How can an antibody cover a surface where exposed nonpolar groups lie among charged side chains? That was the problem posed by this site on a post-transcriptional regulator from Bacillales. Its helices and loops placed tryptophan, tyrosine and proline close to aspartate, glutamate and lysine, so a binder had to bury hydrocarbon without stranding charges away from water.

Target sequence: MDMEGMSTAQLDENIQMMCNSKAEEFRLIGYENVTGKDIWNCVGSRYDKEGEPSLHKLVNDILSLKVTAFMNFMTISAYKGSTFD

Starting antibody Fv: VH: QVQLVQSGAEVKKPGSSVKVSCKASGGSFSDYPINWVRQAPGQGLEWMGGILAIHDKINYAQKFQGRVTITADKSTSTAYMELSSLRSEDTAVYYCARSLGPKIFPWGGMGVWGQGTTVTVSS VL: QSVLTQPPSASGTPGQRVTISCSGSSSNFDFLDINWYQQLPGTAPKLLIYDDNKRPSGVPDRFSGSKSGTSASLAISGLQSEDEADYYCAASLVIRPHIVFGGGIKLTVL

Predicted structure:
Amino acid sequence: MDMEGMSTAQLDENIQMMCNSKAEEFRLIGYENVTGKDIWNCVGSRYDKEGEPSLHKLVNDILSLKVTAFMNFMTISAYKGSTFD
Amino acid sequence: QVQLVQSGAEVKKPGSSVKVSCKASGGSFSDYPINWVRQAPGQGLEWMGGILAIHDKINYAQKFQGRVTITADKSTSTAYMELSSLRSEDTAVYYCARSLGPKIFPWGGMGVWGQGTTVTVSS
Amino acid sequence: QSVLTQPPSASGTPGQRVTISCSGSSSNFDFLDINWYQQLPGTAPKLLIYDDNKRPSGVPDRFSGSKSGTSASLAISGLQSEDEADYYCAASLVIRPHIVFGGGIKLTVL
């Protein structure tokens, strides 16, 4: 049992809601095509080298994401593609 | 380029365990997820779990939690899957497969597959 | 967790375009990465499409993937007899590594 009392599915849903909320924040300031999945791809990419974050770090990383960092990620991702072989 | 070579076919009795190996050669091992997927005769594909060895991250499908143990040996570039308390329903071909990219969230599509290991559970 | 539903079979004729579907159940479908596998009889599966619509090196461009709403599709144009196989969609969950396969669809080329 997870010590926080959430099932894996509940945790996934909560993180998705947070990403959707952040995407809405960015849309409201003018970045009209931002989705919650885009937010997650940006935040999650940090962990590929660092490893799995604590829940606290993950939540903070989503909430504190700045639009300038996000747009830089989107620019780099479009240039490099989304996969490595 | 990268190849996954699995251990040979096994015939097991109900109640016993089986351990299948998956050796990677010609490419990177520890920073790509190694997955285990089985296929019973005439049935579809079923993900069992996998390991991302560089982060010691092991994930199991809920159906197999408690019966499956997945490990890796970085020094030999070999992953292992052990399934315990075997039943006749566990008769299947067991595949290992390497995901694309060194992602921790989510694990990518499985681009390289082993040849499969047939496990037959019969009394 | 998501359940992926595929029809059990489909058919097409050589040279035609066939579309194979995969549907999920909920609002989280947008967060999934959908992958497609081809399995020829007696062989290991082969990755055809990853991340909804991308082709690995060596997969012909007559195979294409798309995702919209709660549905994903694999399209095969210029259908050939060697395309007769089982096709599986699979999803990776966004937050946790967990992979779910659809039930598979047998494609017959008539």
């Amino acid at each position: 049992m997870d010590m926080e009392g959430m099932s894996t599915a509940q945790l996934d849903e909560n993180i998705q809601m947070m990403c959707n909320s952040k995407a809405e924040e960015f849309r409201l300031i003018g970045y009209e095509n931002v989705t919650g999945k885009d937010i997650w791809n940006c935040v999650g990419s940090r962990y590929d080298k660092e490893g799995e974050p604590s829940l606290h770090k993950l939540v903070n990383d989503i909430l504190s994401l700045k639009v300038t960092a996000f747009m830089n990620f989107m620019t780099i991702s479009a240039y490099k593609g989304s996969t490595f072989d | 380029q990268v190849q996954l070579v699995q251990s040979g076919a096994e015939v097991k009795k109900p109640g016993s365990s089986v351990k299948v190996s998956c050796k990677a050669s010609g490419g990177s091992f520890s920073d790509y997820p190694i997955n285990w997927v089985r296929q019973a005769p005439g049935q579809g594909l079923e993900w069992m779990g996998g390991i991302l060895a560089i982060h010691d991250k092991i994930n199991y499908a809920q159906k197999f939690q408690g019966r499956v143990t997945i490990t890796a040996d970085k020094s030999t570039s070999t992953a292992y899957m052990e399934l315990s308390s075997l039943r006749s329903e566990d008769t299947a071909v067991y595949y290992c497969a390497r995901s694309l990219g060194p992602k921790i969230f989510p694990w990518g599509g499985m681009g390289v597959w082993g040849q499969g290991t047939t496990v037959t559970v019969s009394s | 967790q998501s359940v992926l539903t595929q029809p059990p079979s489909a058919s097409g004729t050589p040279g035609q375009r066939v579309t194979i579907s995969c549907s999920g159940s909920s609002s989280n479908f947008d967060f999934l990465d959908i992958n497609w596998y081809q399995q020829l009889p007696g062989t290991a599966p082969k990755l055809l499409i990853y991340d909804d619509n991308k082709r690995p090196s060596g997969v012909p461009d007559r195979f294409s993937g798309s995702k919209s709403g709660t549905s994903a599709s694999l399209a095969i144009s210029g259908l050939q007899s060697e395309d007769e196989a089982d096709y599986y969609c699979a999803a990776s969950l966004v937050i946790r590594p967990h992979i779910v396969f659809g039930g598979g669809i047998k494609l017959t080329v008539l």

Residues are numbered sequentially along each chain, not by an antibody convention. All structures and effects on binding were computed, so they are plausible estimates and not measurements.

In the starting model, heavy-chain CDR-H2 and CDR-H3 met the target around Tyr47 to Pro53, while the light chain covered helical surface including target Gln16, Lys37 and Trp40. Each trial mutated the template, meaning the best design up to that point.

## Trial 1: Heavy-chain Pro102

The heavy-chain p.Pro102Tyr variant was predicted to associate with the target about as readily as the template. In CDR-H3, proline had only grazed target Asp48, whereas tyrosine rested against it. The fuller contact brought no evident benefit, and proline stayed.

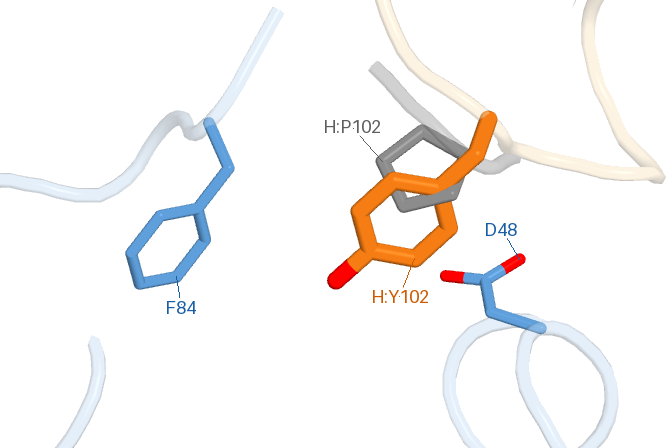
Heavy-chain p.Pro102Tyr, with the old side chain in gray, the new one in orange, and target Asp48 and Phe84 in blue. Each close-up shows one of several predicted models, with close polar atoms joined by dashes; the text counts only contacts that most of the models share.

## Trial 2: Heavy-chain Pro106 and light-chain Asp33

After heavy-chain p.Pro106Ser and light-chain p.Asp33Asn, the binder showed a gain in predicted affinity, and both mutations entered the template. In CDR-L1, the salt bridge from Asp33 to target Lys37 became a hydrogen bond from asparagine. Position 106 in CDR-H3 had no lasting target contact before or after, but nearby heavy-chain Ile104 now leaned on target Asp48. Removing proline may have let the loop settle, although neither mutation could be credited alone.

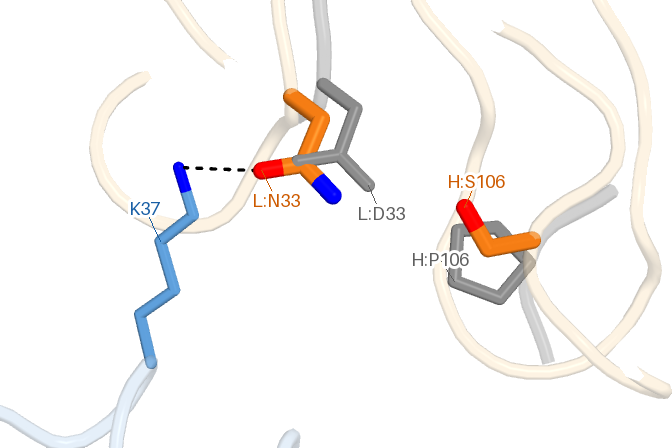
Light-chain p.Asp33Asn and heavy-chain p.Pro106Ser, with target Lys37.

## Trial 3: Heavy-chain Ile104

With heavy-chain p.Ile104Phe, the modelled binder held the target about as firmly as the template did. Phenylalanine preserved this CDR-H3 position's contacts with target Tyr47, Gly51 and Glu52 and its backbone hydrogen bond to target Asp48. Packing against Asp48 lapsed, as did a contact between light-chain Tyr50 and target Ser82. A larger hydrophobe seemed acceptable but no better, so isoleucine remained.

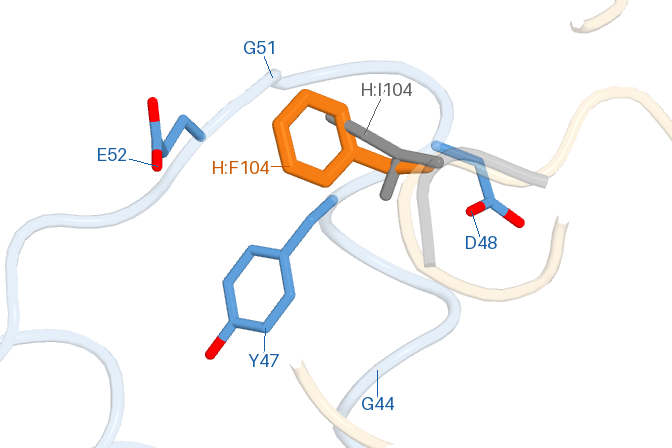
Heavy-chain p.Ile104Phe, with target Tyr47, Asp48, Gly51 and Glu52.

## Trial 4: Light-chain Phe31

When light-chain p.Phe31Thr was made, predicted binding went down. The CDR-L1 phenylalanine had spanned target Gln16, Cys19, Asn20, Gly36 and Lys37, whereas threonine reached only Gln16, to which it hydrogen-bonded. A backbone hydrogen bond from light-chain Leu32 to target Lys37 disappeared, and another formed from light-chain Val94 to target Asp12. The new polar bonds apparently could not replace the ring's broad coverage, and the mutation was dropped.

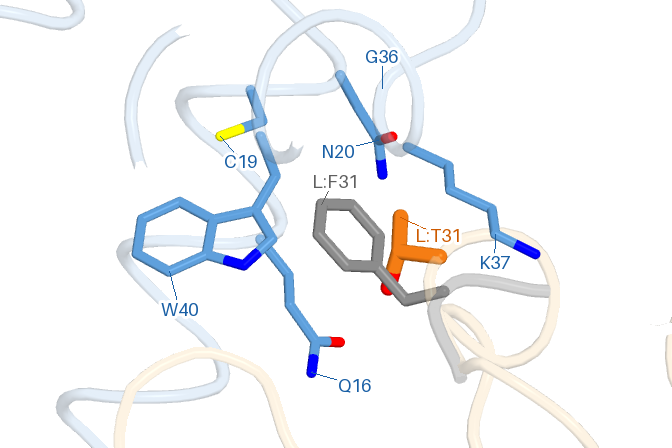
Light-chain p.Phe31Thr, with target Gln16, Cys19, Asn20, Gly36 and Lys37.

## Trial 5: Heavy-chain Phe105 and light-chain Phe31

Carrying heavy-chain p.Phe105Pro and light-chain p.Phe31Leu, the computed complex appeared far less stable than the template's. In the template, heavy-chain Phe105 of CDR-H3 lay against target Trp40, Tyr47, Glu52 and Pro53, while light-chain Phe31 covered its helical patch. The variant could not be placed reliably on the target, so its contacts were unknown. Losing both rings was a plausible cause, perhaps compounded by proline's restricted backbone. Neither change was kept.

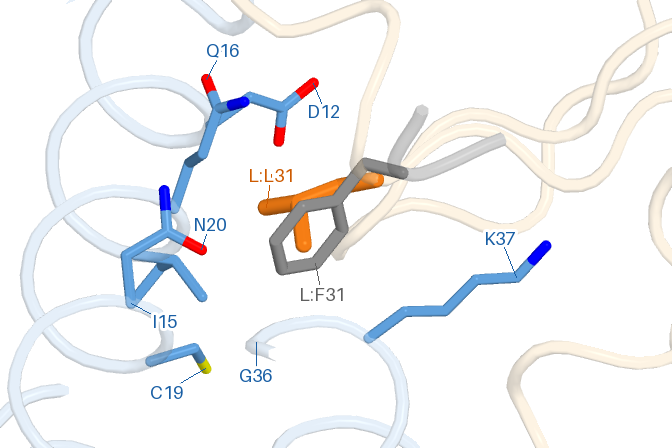
Light-chain p.Phe31Leu, with target residues including Gln16, Cys19, Asn20 and Lys37.

## Trial 6: Heavy-chain Pro102

The heavy-chain p.Pro102Leu variant was expected to associate about as readily as the template and was not retained. Leucine lay against target Asp48 and Lys49, where proline had merely brushed Asp48. As with tyrosine, adding bulk against this charged patch seemed to earn little.

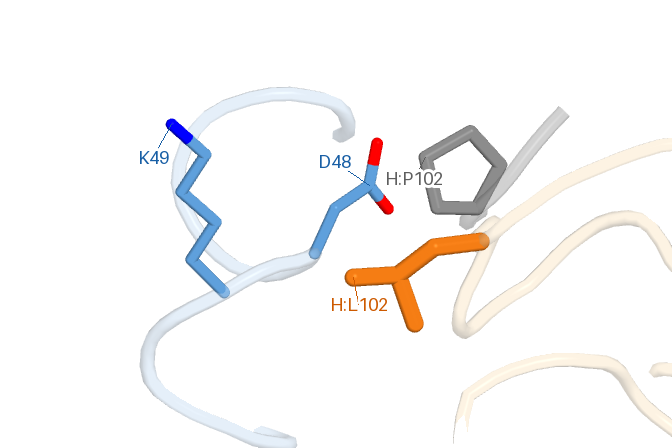
Heavy-chain p.Pro102Leu, with target Asp48 and Lys49.

## Trial 7: Heavy-chain Phe105

After heavy-chain p.Phe105Val, the binder showed a loss in computed affinity relative to the template. Valine still met target Trp40 but fell short of Tyr47, Glu52 and Pro53. Heavy-chain His55 and Ile104 also lost their packing against target Gly51 and Asp48, respectively. This single substitution suggested that the large ring both covered its own patch and supported neighbouring contacts. Phenylalanine stayed.

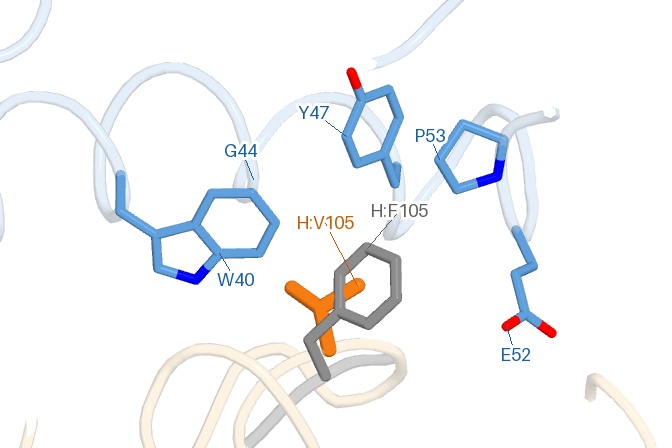
Heavy-chain p.Phe105Val, with target Trp40, Tyr47, Glu52 and Pro53.

## Trial 8: Light-chain Arg96

With light-chain p.Arg96Ser, the binder was predicted to hold the target about as firmly as before. In CDR-L3, arginine had rested on target Thr8, while serine only skimmed Thr8 and Asp12. Light-chain Leu93 gained contact with target Asp12, and the backbone of light-chain Val94 hydrogen-bonded to it. These changes may have offset one another, and the template stood.

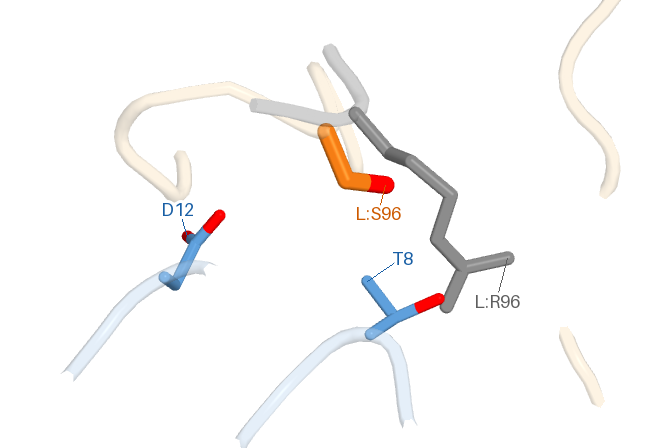
Light-chain p.Arg96Ser, with target Thr8 and Asp12.

## Trial 9: Heavy-chain Phe105 and light-chain Pro56

When heavy-chain p.Phe105Arg and light-chain p.Pro56Arg were made together, predicted binding fell steeply, and both were discarded. Heavy-chain Arg105 kept contact with target Trp40 but traded the ring's other partners for a hydrogen bond to target Asn41 and a salt bridge to Asp48. Heavy-chain His55 and Ile104 lost their hydrogen bonds to that aspartate. Position 56 in CDR-L2 made no persistent target contact in either form. Disruption around position 105 was therefore the likelier cause, though the pairing left this unproven.

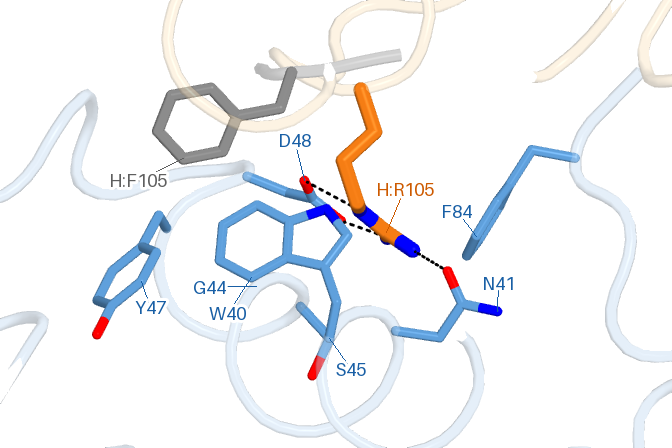
Heavy-chain p.Phe105Arg, with target Trp40, Asn41, Tyr47 and Asp48.

## Trial 10: Light-chain Asp30

Carrying light-chain p.Asp30Asn, the modelled complex appeared about as stable as the template's. Both the acid and the amide at this CDR-L1 position made only glancing contact with target Lys37. The charge probably contributed little at such a marginal contact, and aspartate remained.

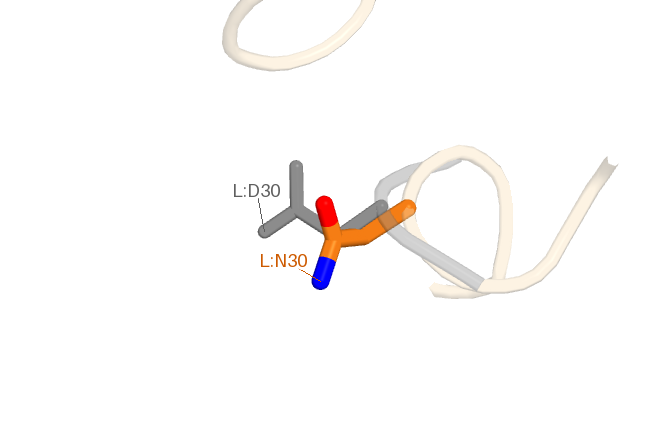
Light-chain p.Asp30Asn, with no target residue near enough to be drawn.

## Trial 11: Light-chain Phe31 and Arg55

The variant with light-chain p.Phe31Leu and p.Arg55Lys was predicted to associate less readily than the template and was set aside. Leucine retained target Gln16 and Lys37 but lost Cys19, Asn20 and Gly36. Neither residue at position 55 of CDR-L2 engaged the target steadily. Although the mutations were not separated, the shrunken footprint suggested that hydrophobicity alone was insufficient at position 31.

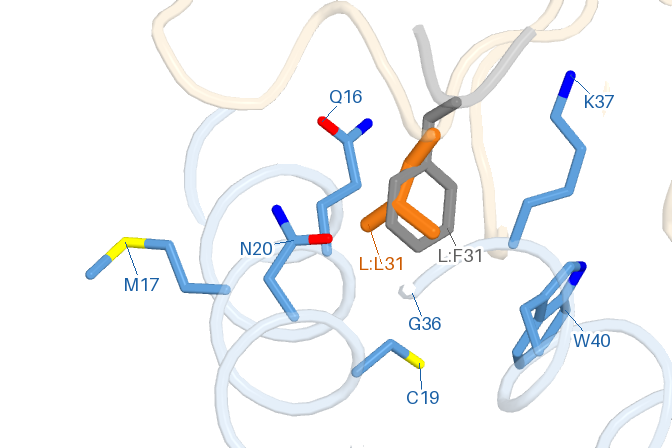
Light-chain p.Phe31Leu, with target Gln16, Cys19, Asn20, Gly36 and Lys37.

## Trial 12: Light-chain Arg96

After light-chain p.Arg96Thr, predicted affinity was roughly on a par with the template's. Threonine preserved the contact with target Thr8, and light-chain Leu93 and Val94 again engaged target Asp12. Together with the serine result, this implied that position 96 did not require a long, positive side chain. The template was unchanged.

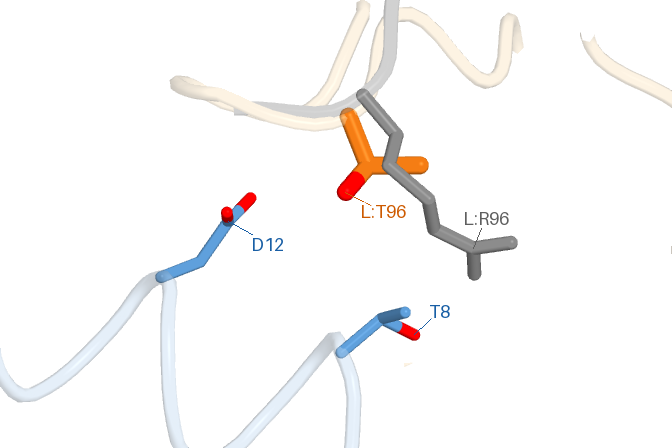
Light-chain p.Arg96Thr, with target Thr8 and Asp12.

## Trial 13: Light-chain Phe31

With light-chain p.Phe31Asn, the modelled binder held the target less firmly. Asparagine touched target Gln16 and hydrogen-bonded to Asn20, but gave up Cys19, Gly36 and Lys37. Like threonine and leucine, it covered less of the helical surface, which pointed to the breadth of the ring as the useful property. Phenylalanine was kept.

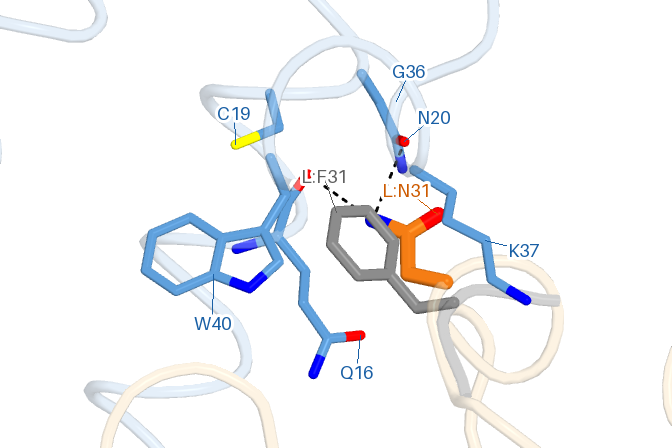
Light-chain p.Phe31Asn, with target Gln16, Cys19, Asn20, Gly36 and Lys37.

## Trial 14: Heavy-chain Ile104

Making heavy-chain p.Ile104Arg lowered predicted binding, and the mutation was rejected. Isoleucine had nestled against target Tyr47, Asp48, Gly51 and Glu52, but arginine scarcely reached Asp48 and lost the backbone hydrogen bond. The bond from heavy-chain His55 to target Asp48 also vanished, along with the contact between heavy-chain Phe105 and target Tyr47. Since phenylalanine had been tolerated at position 104, this spot seemed to prefer a nonpolar side chain despite the nearby acids.

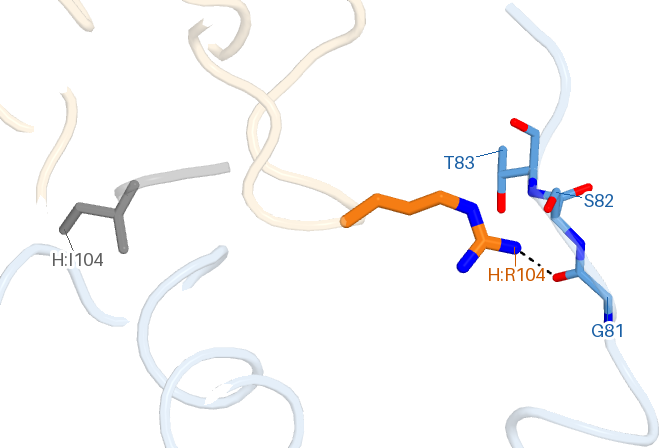
Heavy-chain p.Ile104Arg, with the old binder superimposed on the new pose and target Gly81, Ser82 and Thr83 drawn.

## Trial 15: Heavy-chain His55 and light-chain Val94

Carrying heavy-chain p.His55Arg and light-chain p.Val94Ile, the computed complex appeared less stable than the template's. In CDR-H2, histidine had hydrogen-bonded to the backbone of target Asp48 and touched Lys49 and Gly51. Arginine bonded to the target's Lys49 backbone instead and packed only against Gly51. In CDR-L3, isoleucine met target Trp40 as valine had. Either the shifted bond or extra bulk beside the tryptophan could have been responsible, and neither mutation was kept.

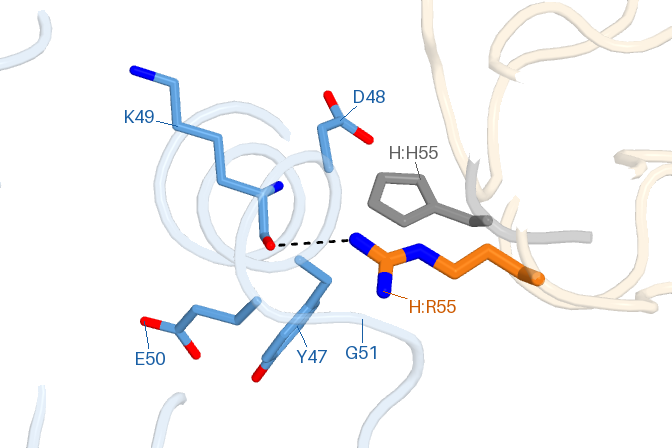
Heavy-chain p.His55Arg, with target Tyr47 through Gly51.

## Trial 16: Light-chain Ser92

The light-chain p.Ser92Asp variant was predicted to associate more readily than the template, which it replaced. Neither serine nor aspartate at this CDR-L3 position had a consistent partner on the target, so the contacts did not explain the gain. Light-chain Tyr50 lost contact with target Ser82, as it had in several neutral and unfavorable trials, suggesting that this contact was dispensable.

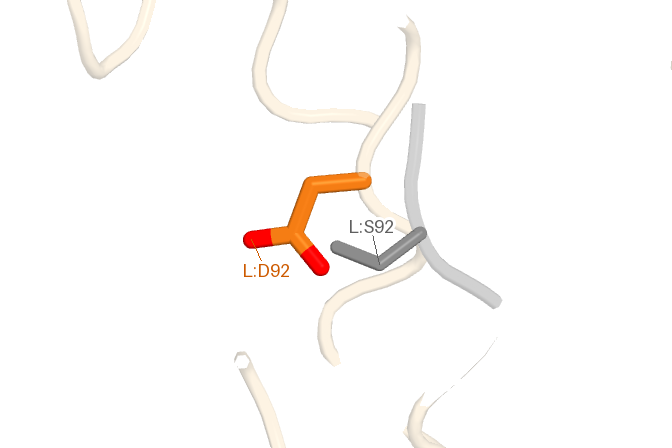
Light-chain p.Ser92Asp, with no target residue close enough to appear.

## Trial 17: Light-chain Leu32

After light-chain p.Leu32Tyr, the binder showed a gain in predicted affinity over the new template, and the mutation was adopted. The backbone hydrogen bond from this CDR-L1 position to target Lys37 gave way to a faint contact, while light-chain Asn28 gained a hydrogen bond to target Gln16. Tyrosine may have adjusted the loop, but that bond had also appeared in unfavorable trials and was not a sufficient explanation.

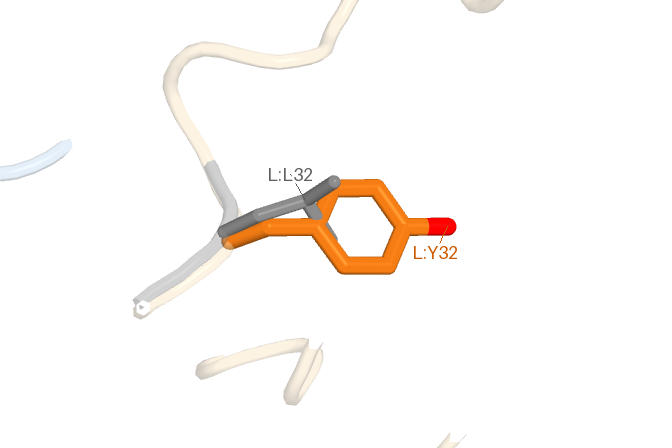
Light-chain p.Leu32Tyr, with no target residue within drawing distance.

## The resulting design and its lessons

The best design combined heavy-chain p.Pro106Ser with light-chain p.Leu32Tyr, p.Asp33Asn and p.Ser92Asp. It was predicted to bind far better than the starting antibody, and its interface was modelled with confidence.

Final sequence: VH: QVQLVQSGAEVKKPGSSVKVSCKASGGSFSDYPINWVRQAPGQGLEWMGGILAIHDKINYAQKFQGRVTITADKSTSTAYMELSSLRSEDTAVYYCARSLGPKIFSWGGMGVWGQGTTVTVSS VL: QSVLTQPPSASGTPGQRVTISCSGSSSNFDFYNINWYQQLPGTAPKLLIYDDNKRPSGVPDRFSGSKSGTSASLAISGLQSEDEADYYCAADLVIRPHIVFGGGIKLTVL

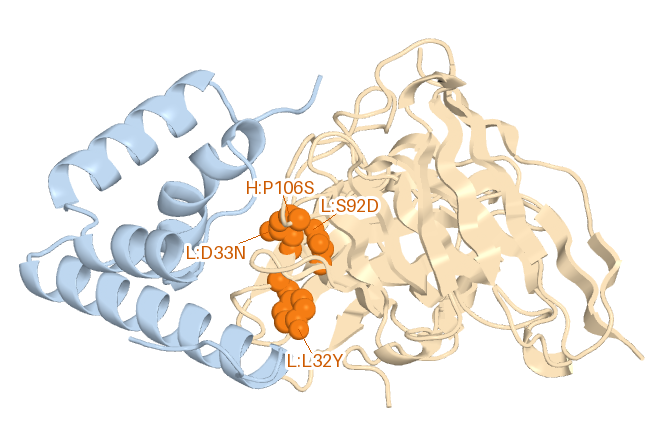
The whole final complex, with the target in pale blue, the binder in pale orange, and side chains that differ from the start as orange spheres.

The predictions favored broad aromatic side chains at light-chain 31, across target Gln16, Cys19, Asn20, Gly36 and Lys37, and at heavy-chain 105, against target Trp40, Tyr47, Glu52 and Pro53. Heavy-chain 104 suited a hydrophobe, isoleucine or phenylalanine, that preserved its backbone bond to target Asp48.

Around this core, the final model placed light-chain Val94 and Ile95 against target Trp40, and heavy-chain His55 bonded to the backbone of target Asp48. Heavy-chain Lys57 and Lys103 paired with target Glu52 and Asp48, respectively, while light-chain Asn33 and Asp52 met target Lys37. None of these supporting binder residues was tested alone.

The predicted gains came from loop positions with little direct contact or only a polar one, while substitutions at heavy-chain 102 and light-chain 30 and 96 made little difference. Overall, the predictions favored keeping the nonpolar core and varying its surroundings. They argued against shrinking either core ring, trading broad packing for isolated hydrogen bonds, or placing arginine in the core simply because the target had acids nearby.